Tuning a nanobody against guanylate cyclase

The target is a guanylate cyclase, or possibly a single domain of one, and the binder is a 125-residue nanobody. The site consists of two mostly helical stretches, where several hydrophobic side chains lie among charged ones, many of them acidic.

Target sequence: MKGLIFTEFMELVEREFGLEVLDTILDEAGDSGIYTSVGSYDHKALVKLIVTLSKKTDIPSEQLQEVFGQSVFITLYKSMPDNAELNQCASSFQFIRHVEDYIHLEVKKLYPDAKPPSFDFISETQTEMVFDYKSARCMSHVCLGLIKGCAEHFNESVNIATQSQTTNHDHVRFTLTLGS

Starting nanobody: QVQLQESGGGLVQAGGSLRLSCTTSGFIRDLRVLSWFRQAPGEEREFVGEIYRNLGITRYADSVKGRFTISRDNAKNTFYLQMNSLKTEDTAVYYCARKAYPDAPPDDPEYKDPWGQGTQVTVSS

The predicted pose of the binder on its target:
Amino acid sequence: MKGLIFTEFMELVEREFGLEVLDTILDEAGDSGIYTSVGSYDHKALVKLIVTLSKKTDIPSEQLQEVFGQSVFITLYKSMPDNAELNQCASSFQFIRHVEDYIHLEVKKLYPDAKPPSFDFISETQTEMVFDYKSARCMSHVCLGLIKGCAEHFNESVNIATQSQTTNHDHVRFTLTLGS
Amino acid sequence: QVQLQESGGGLVQAGGSLRLSCTTSGFIRDLRVLSWFRQAPGEEREFVGEIYRNLGITRYADSVKGRFTISRDNAKNTFYLQMNSLKTEDTAVYYCARKAYPDAPPDDPEYKDPWGQGTQVTVSS
């Protein structure tokens, strides 16, 4: 997992909960808070920070994952190199299809041993997209948040339904329905 | 400094619904968490619920959970309290307030500044 993700999480915590809360969760998680943007770090360190924040704020960790994904989308979007195919996307559905290919290429260049999450696209109409999210990281609520951030970026109203295909949530079916 | 103004209060029959608004102006960047409180005559201010302005995360007092919903429209700098299934014990002056810092106790009025002027809600039997 890129260090940029950790930096964005810590910035969100400081902005939305304050510096004292950030310092407390770092201390309680035993986390130095030192991350480089290009560094590779275990996703379990992020999960531990989210769980610690959940305990401090009494907010469910799944909800914190979702709001983090939604908040971080625009930063991740802007951190992408100038890519004509991604920059020319006019809808969330178009972006989701292109970003899958882009992420697999870019992650492999920087982190050859990485196993990025994957989407198995099942169906798409003008108003509905169905895909399966697969990740060993089991962070489907972050994925849900990222999709919400994507829809917000394109000024689209998207209803998102999820259904876990496994008990550990490493395989989740997403159904996206465009509103009017 | 942020400025807060409630509106939408009135008389409603038990079982009815009412939507309050809290319009915000001024330096809204200091408004991380917006709280709703109410005060019946002769009683202390009672926590109703709160919302994180940017995150949309909500929390409710047990007495209103499932009946009241807090939302916001950040484009209009306005927060809403949707009150459904109203009871006579919901009769009070309703206030919106800024939570002074995000990890302050939600139900402690001492950590709220500024407050709106309040709007009267009366639920008749």

All structures and binding effects here are computed rather than measured, so they may be mistaken. Residues are numbered sequentially along each chain, without an antibody numbering scheme.

At the start, the nanobody's second binding loop, CDR2, makes most of the contacts. Its Tyr52, Leu55 and Ile57 together cover target Phe17, Ile59 and Val67, while its Asn54 hydrogen bonds to target Glu16 and its Arg59 to the backbone of target Thr57. Arg32 in CDR1 hydrogen bonds to the backbone of target Arg15. In CDR3, Pro102 rests on target Glu16 and Phe17, and Asp103 lies against target Val21, close to the like charge of Glu20. Each mutant is built on and compared with the best design so far, called the reference.

The first mutant, Y101K in CDR3, is a better predicted binder and becomes the reference. Neither the tyrosine nor the lysine holds a steady contact with the target. A positive charge may suit this acidic site from a distance, but that is an inference.

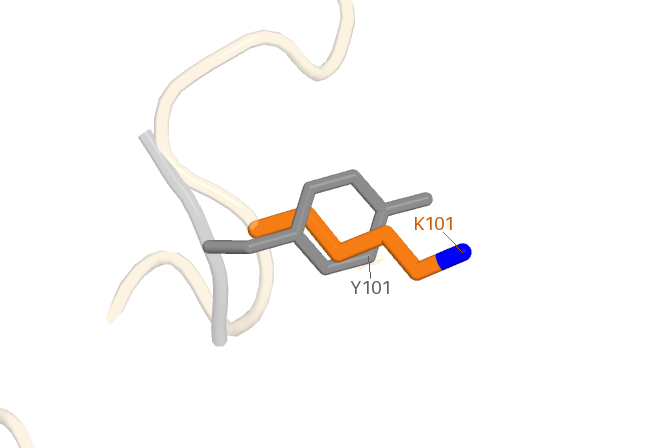
Y101K, with the old side chain in gray and the new one in orange; target residues, blue in these close-ups, are too far away to be drawn here. In every panel, a dashed line is a polar contact in that particular model; only those that persist from model to model count as bonds in the text.

L55N, in CDR2, is expected to reduce affinity sharply. Leu55 lies against target Glu16 and Phe17, and with asparagine the nanobody can no longer be placed reliably on the target. The two side chains are similar in size, which suggests that leucine's hydrophobic character matters.

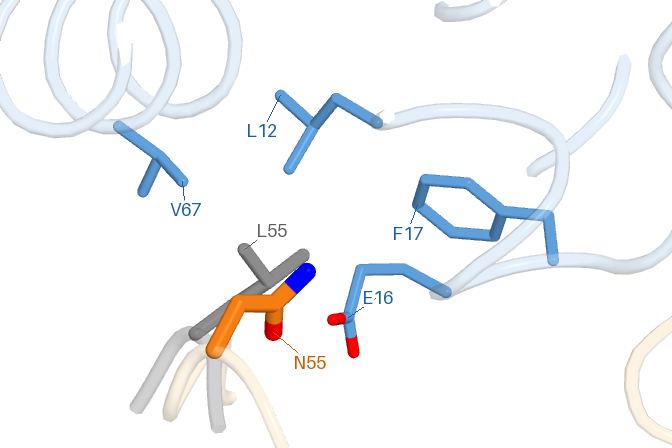
L55N beside target Leu12, Glu16, Phe17 and Val67.

Reversing a charge in CDR1 with R29E leaves predicted affinity about the same, so Arg29 stays. Neither side chain engages the target consistently, which may be why such a drastic chemical change is tolerated.

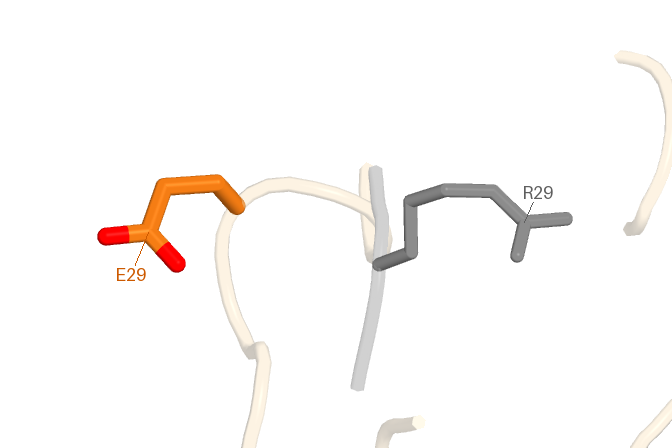
R29E, with the old binder laid onto the new pose and no target residue near enough to draw.

The L55Y mutant is a poorer predicted binder. The tyrosine keeps leucine's contact with target Glu16 and reaches Leu12, Val67, Gln70 and Ser71, but it leaves Phe17. Nanobody Tyr52 also loses touch with target Ile59. The larger ring seems to reach more of the surface at the expense of the original fit.

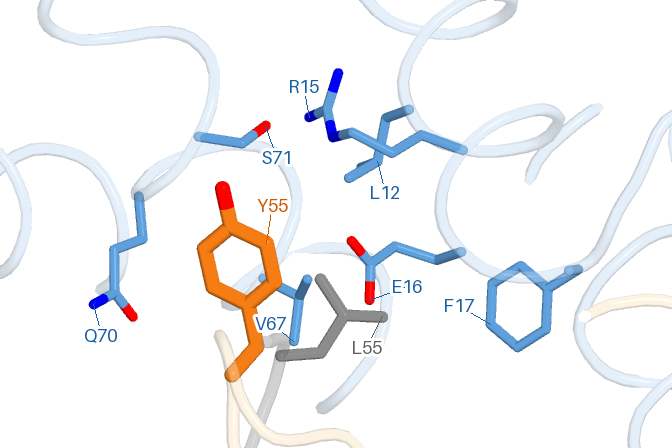
L55Y among target Leu12, Glu16, Phe17, Val67, Gln70 and Ser71.

D30E, in CDR1, makes little difference to predicted binding and is not kept. It lengthens an acidic side chain by one carbon, and neither version has a lasting contact with the target.

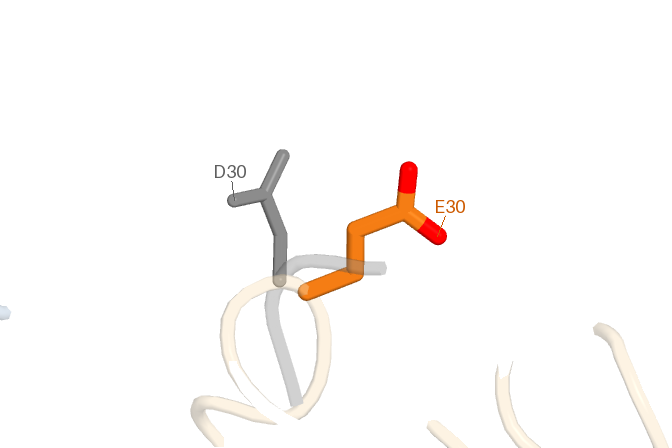
D30E, with no target residue close enough to show.

With L55F, the nanobody is a much poorer predicted binder. Leucine's packing against target Glu16 and Phe17 gives way to a complex too uncertain to interpret. Phenylalanine is hydrophobic too, so the position probably depends on shape as well, with a flat ring standing in badly for a compact, branched chain.

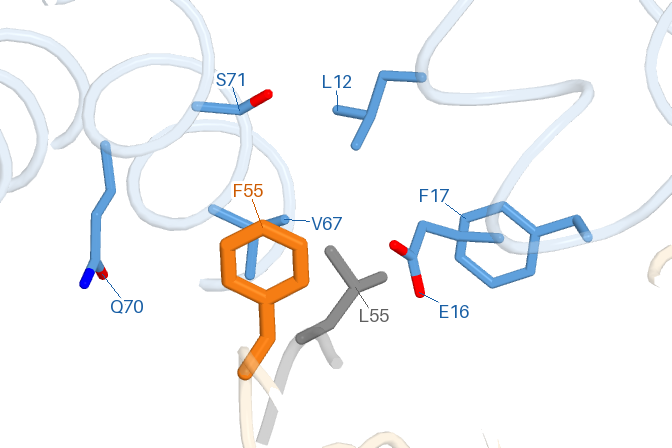
L55F near target Leu12, Glu16, Phe17, Val67, Gln70 and Ser71.

Y52R, also in CDR2, is expected to reduce affinity greatly. Tyr52 spans target Phe17 and Ile59, one from each stretch of the site, whereas the arginine mutant has no dependable modelled arrangement. Although the site is acidic overall, this spot is hydrophobic and likely suits a ring better than a charge.

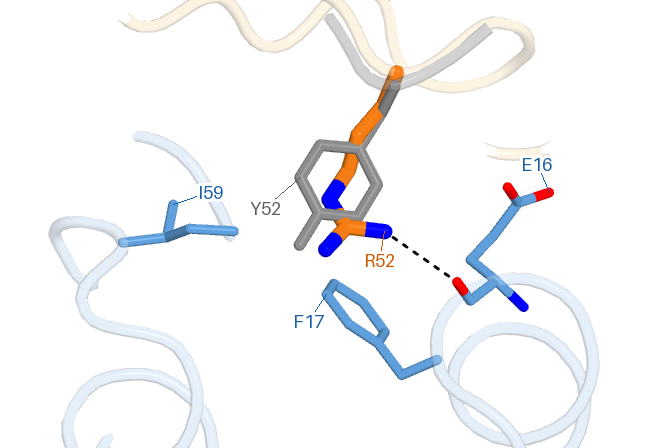
Y52R with target Glu16, Phe17 and Ile59.

In the same loop, N54L gives a poorer predicted binder. Asn54 both touches and hydrogen bonds to target Glu16; leucine leans on target Arg15 and bonds to Glu16 only through backbone. Its nanobody neighbors shift too: Arg32 picks up target Phe17, Tyr52 picks up target Glu16, and Leu55 trades target Phe17 for Leu12. These gains apparently do not make up for losing the polar side chain.

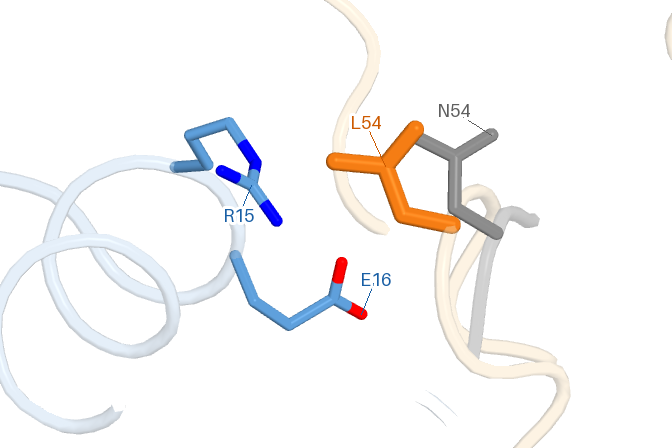
N54L next to target Arg15 and Glu16.

K101R is about as good a predicted binder as the reference, and the lysine stays. Neither residue settles against the target. The tie fits the idea that positive charge matters more here than which side chain carries it.

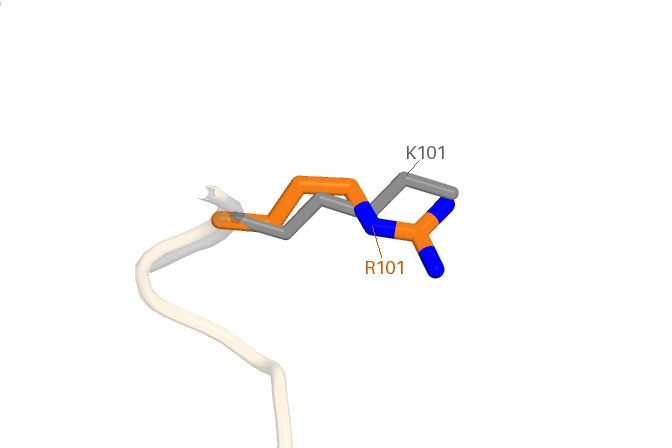
K101R, with no target residue within drawing distance.

E110R, a charge reversal in CDR3, is expected to enhance affinity and joins Y101K in the reference. Position 110 has no stable target contact before or after, but nanobody Arg59 gains a salt bridge to target Asp58. The benefit may be indirect, through a small shift in the complex or a better match to the target's negative charge.

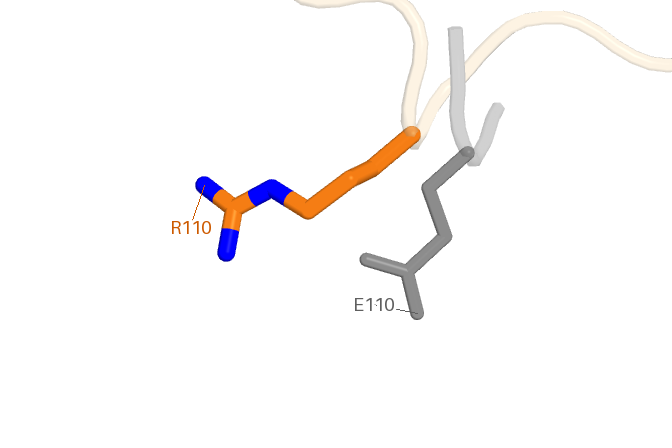
E110R, with no target residue close enough to appear.

L55R makes a far poorer predicted binder. In the current reference, Leu55 nestles against target Glu16, Phe17 and Val67; with arginine, no convincing complex emerges. Any attraction to Glu16 is presumably outweighed by the cost of pushing a charge against the two hydrophobic residues.

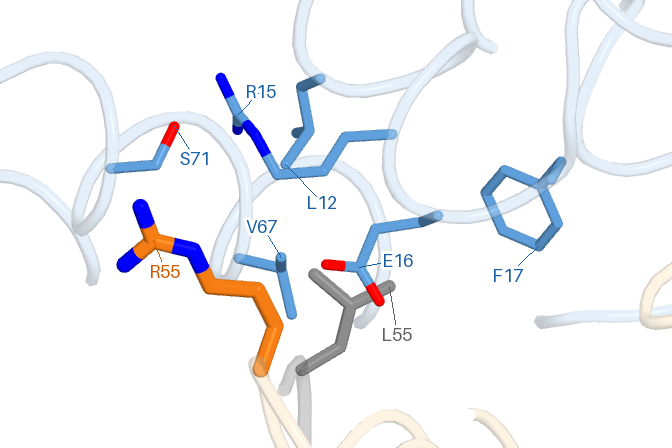
L55R among target Leu12, Arg15, Glu16, Phe17, Val67 and Ser71.

The CDR3 mutation P109L yields a better predicted binder and is carried forward. Neither proline nor leucine contacts the target steadily, and the salt bridge from nanobody Arg59 to target Asp58 disappears, so the contacts do not explain the gain. Removing proline's backbone constraint might let the loop settle differently.

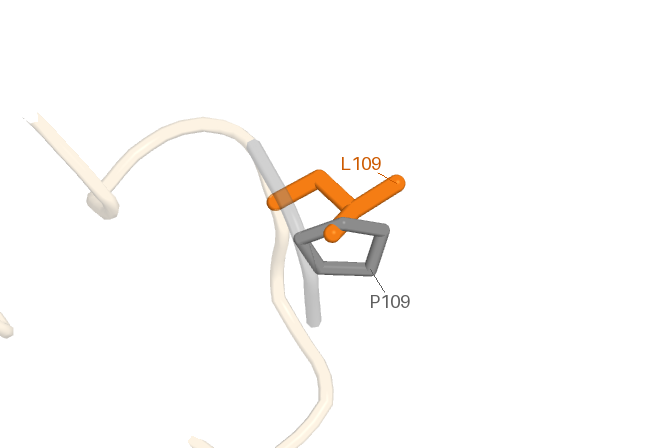
P109L, with no target residue near enough to include.

N54A is expected to reduce affinity. Where asparagine packs against target Glu16 and hydrogen bonds to it, alanine only grazes it. Like the leucine tried earlier, alanine has no side-chain hydrogen bond to offer, which points to that bond as the useful feature. Nanobody Arg59 regains its salt bridge to target Asp58, so that bridge is evidently a poor guide to the outcome.

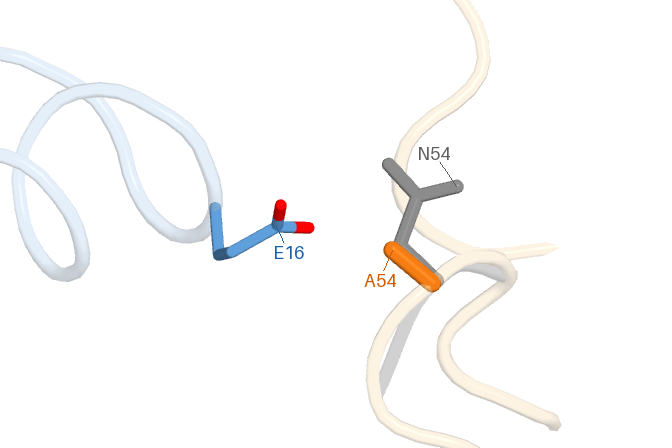
N54A beside target Glu16.

The Y52A mutant is a much poorer predicted binder. The ring that lay on target Phe17 and Ile59 is gone, and the nanobody's placement becomes uncertain. Since alanine adds no charge, loss of the tyrosine itself is the simplest explanation for both this result and that of Y52R.

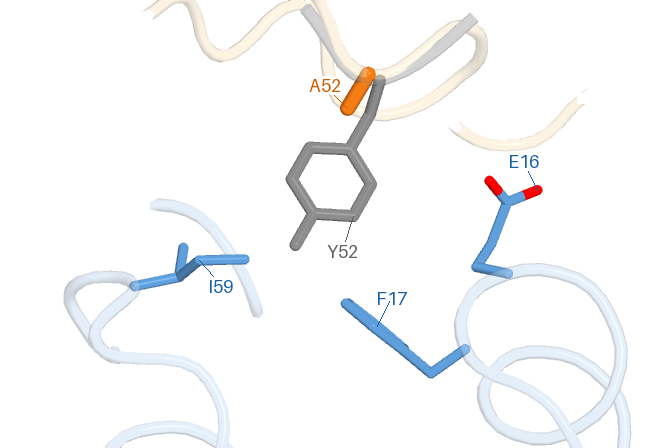
Y52A with target Glu16, Phe17 and Ile59.

In CDR3, P102K is expected to reduce affinity substantially. Proline sits on target Phe17, while lysine instead lies against target Gly18 and hydrogen bonds to the backbone of Arg15. Nanobody Arg32 and Asn54 stop packing against target Glu16, and nanobody Arg59 replaces Tyr52 on target Ile59. Like charges also draw together, nanobody Arg32 with target Arg15 and nanobody Asp103 with target Glu20. The new hydrogen bond seems small compensation for so much disturbance.

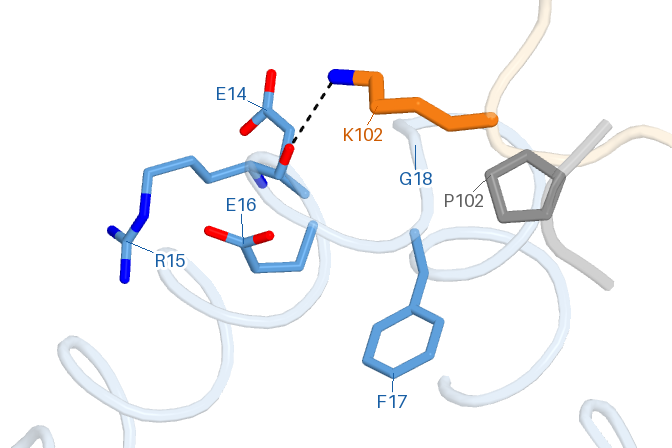
P102K alongside target Glu14, Arg15, Glu16, Phe17 and Gly18.

L55K produces a far poorer predicted binder. Leucine's contacts with target Glu16, Phe17 and Val67 give way to no trustworthy binding geometry. As with arginine, a long, charged side chain appears ill suited to this largely hydrophobic patch.

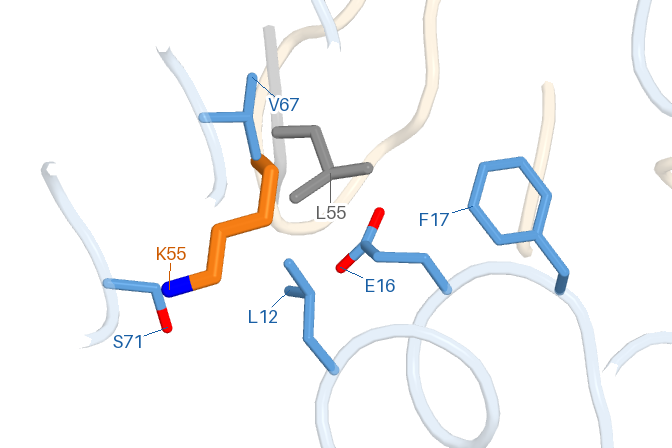
L55K near target Leu12, Glu16, Phe17, Val67 and Ser71.

K101N is expected to reduce affinity a great deal. In this reference Lys101 just brushes target Glu20. Asparagine makes no steady contact, and nanobody Asp103 ends up near Glu20. A positive residue at 101 may ease the repulsion between these two acids, which would also fit lysine outdoing tyrosine and tying with arginine.

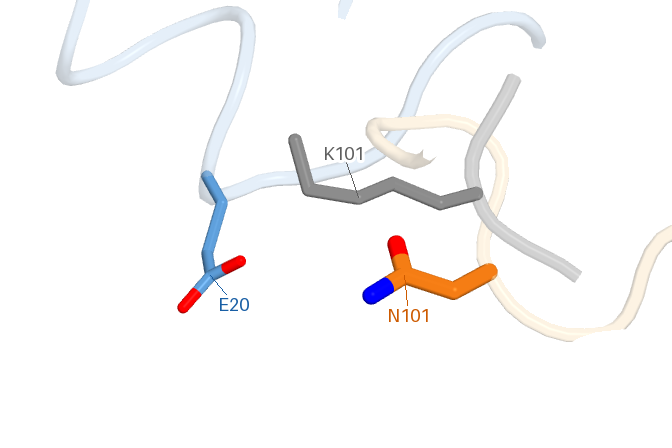
K101N with target Glu20.

The best design overall carries Y101K, P109L and E110R. It is a far better predicted binder than the starting nanobody, though confidence in its modelled interface is only moderate. CDR2 keeps its original contacts, and nanobody Asp103 now forms a salt bridge with target Lys56.

Final nanobody: QVQLQESGGGLVQAGGSLRLSCTTSGFIRDLRVLSWFRQAPGEEREFVGEIYRNLGITRYADSVKGRFTISRDNAKNTFYLQMNSLKTEDTAVYYCARKAKPDAPPDDLRYKDPWGQGTQVTVSS

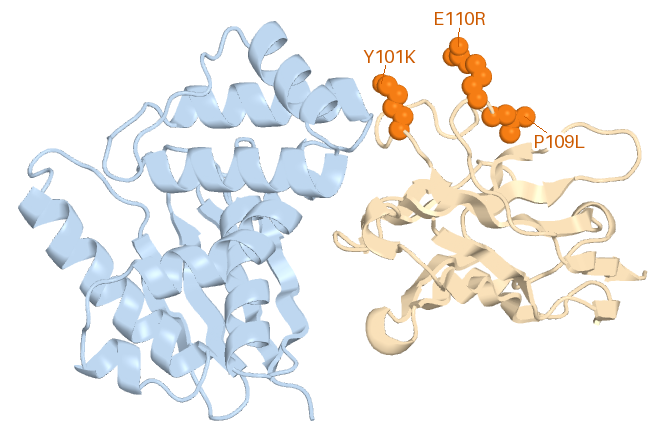
The whole final complex, with the target in pale blue, the nanobody in pale orange and the side chains changed by Y101K, P109L and E110R as orange spheres.

Against this target, the predictions favor a binder that fits closely over target Phe17, Ile59 and Val67 and offers a hydrogen bond to Glu16. On the nanobody, that means the aromatic ring of Tyr52, the polar amide of Asn54, the branched hydrophobic chain of Leu55 and the compact ring of Pro102. Nanobody Arg32, Ile57, Arg59 and Asp103 also form part of the interface, but no mutant tests them.

The predicted gains come from CDR3 positions with little or no direct contact: a positive side chain at 101, leucine at 109 and arginine at 110. The changes to avoid are polar, charged or aromatic replacements for Leu55, loss of the ring at 52 or the amide at 54, and asparagine at 101. Positive charge can improve predicted binding at the margins of this acidic site, but it is strongly disfavored at nanobody positions 52, 55 and 102, which all rest on target Phe17.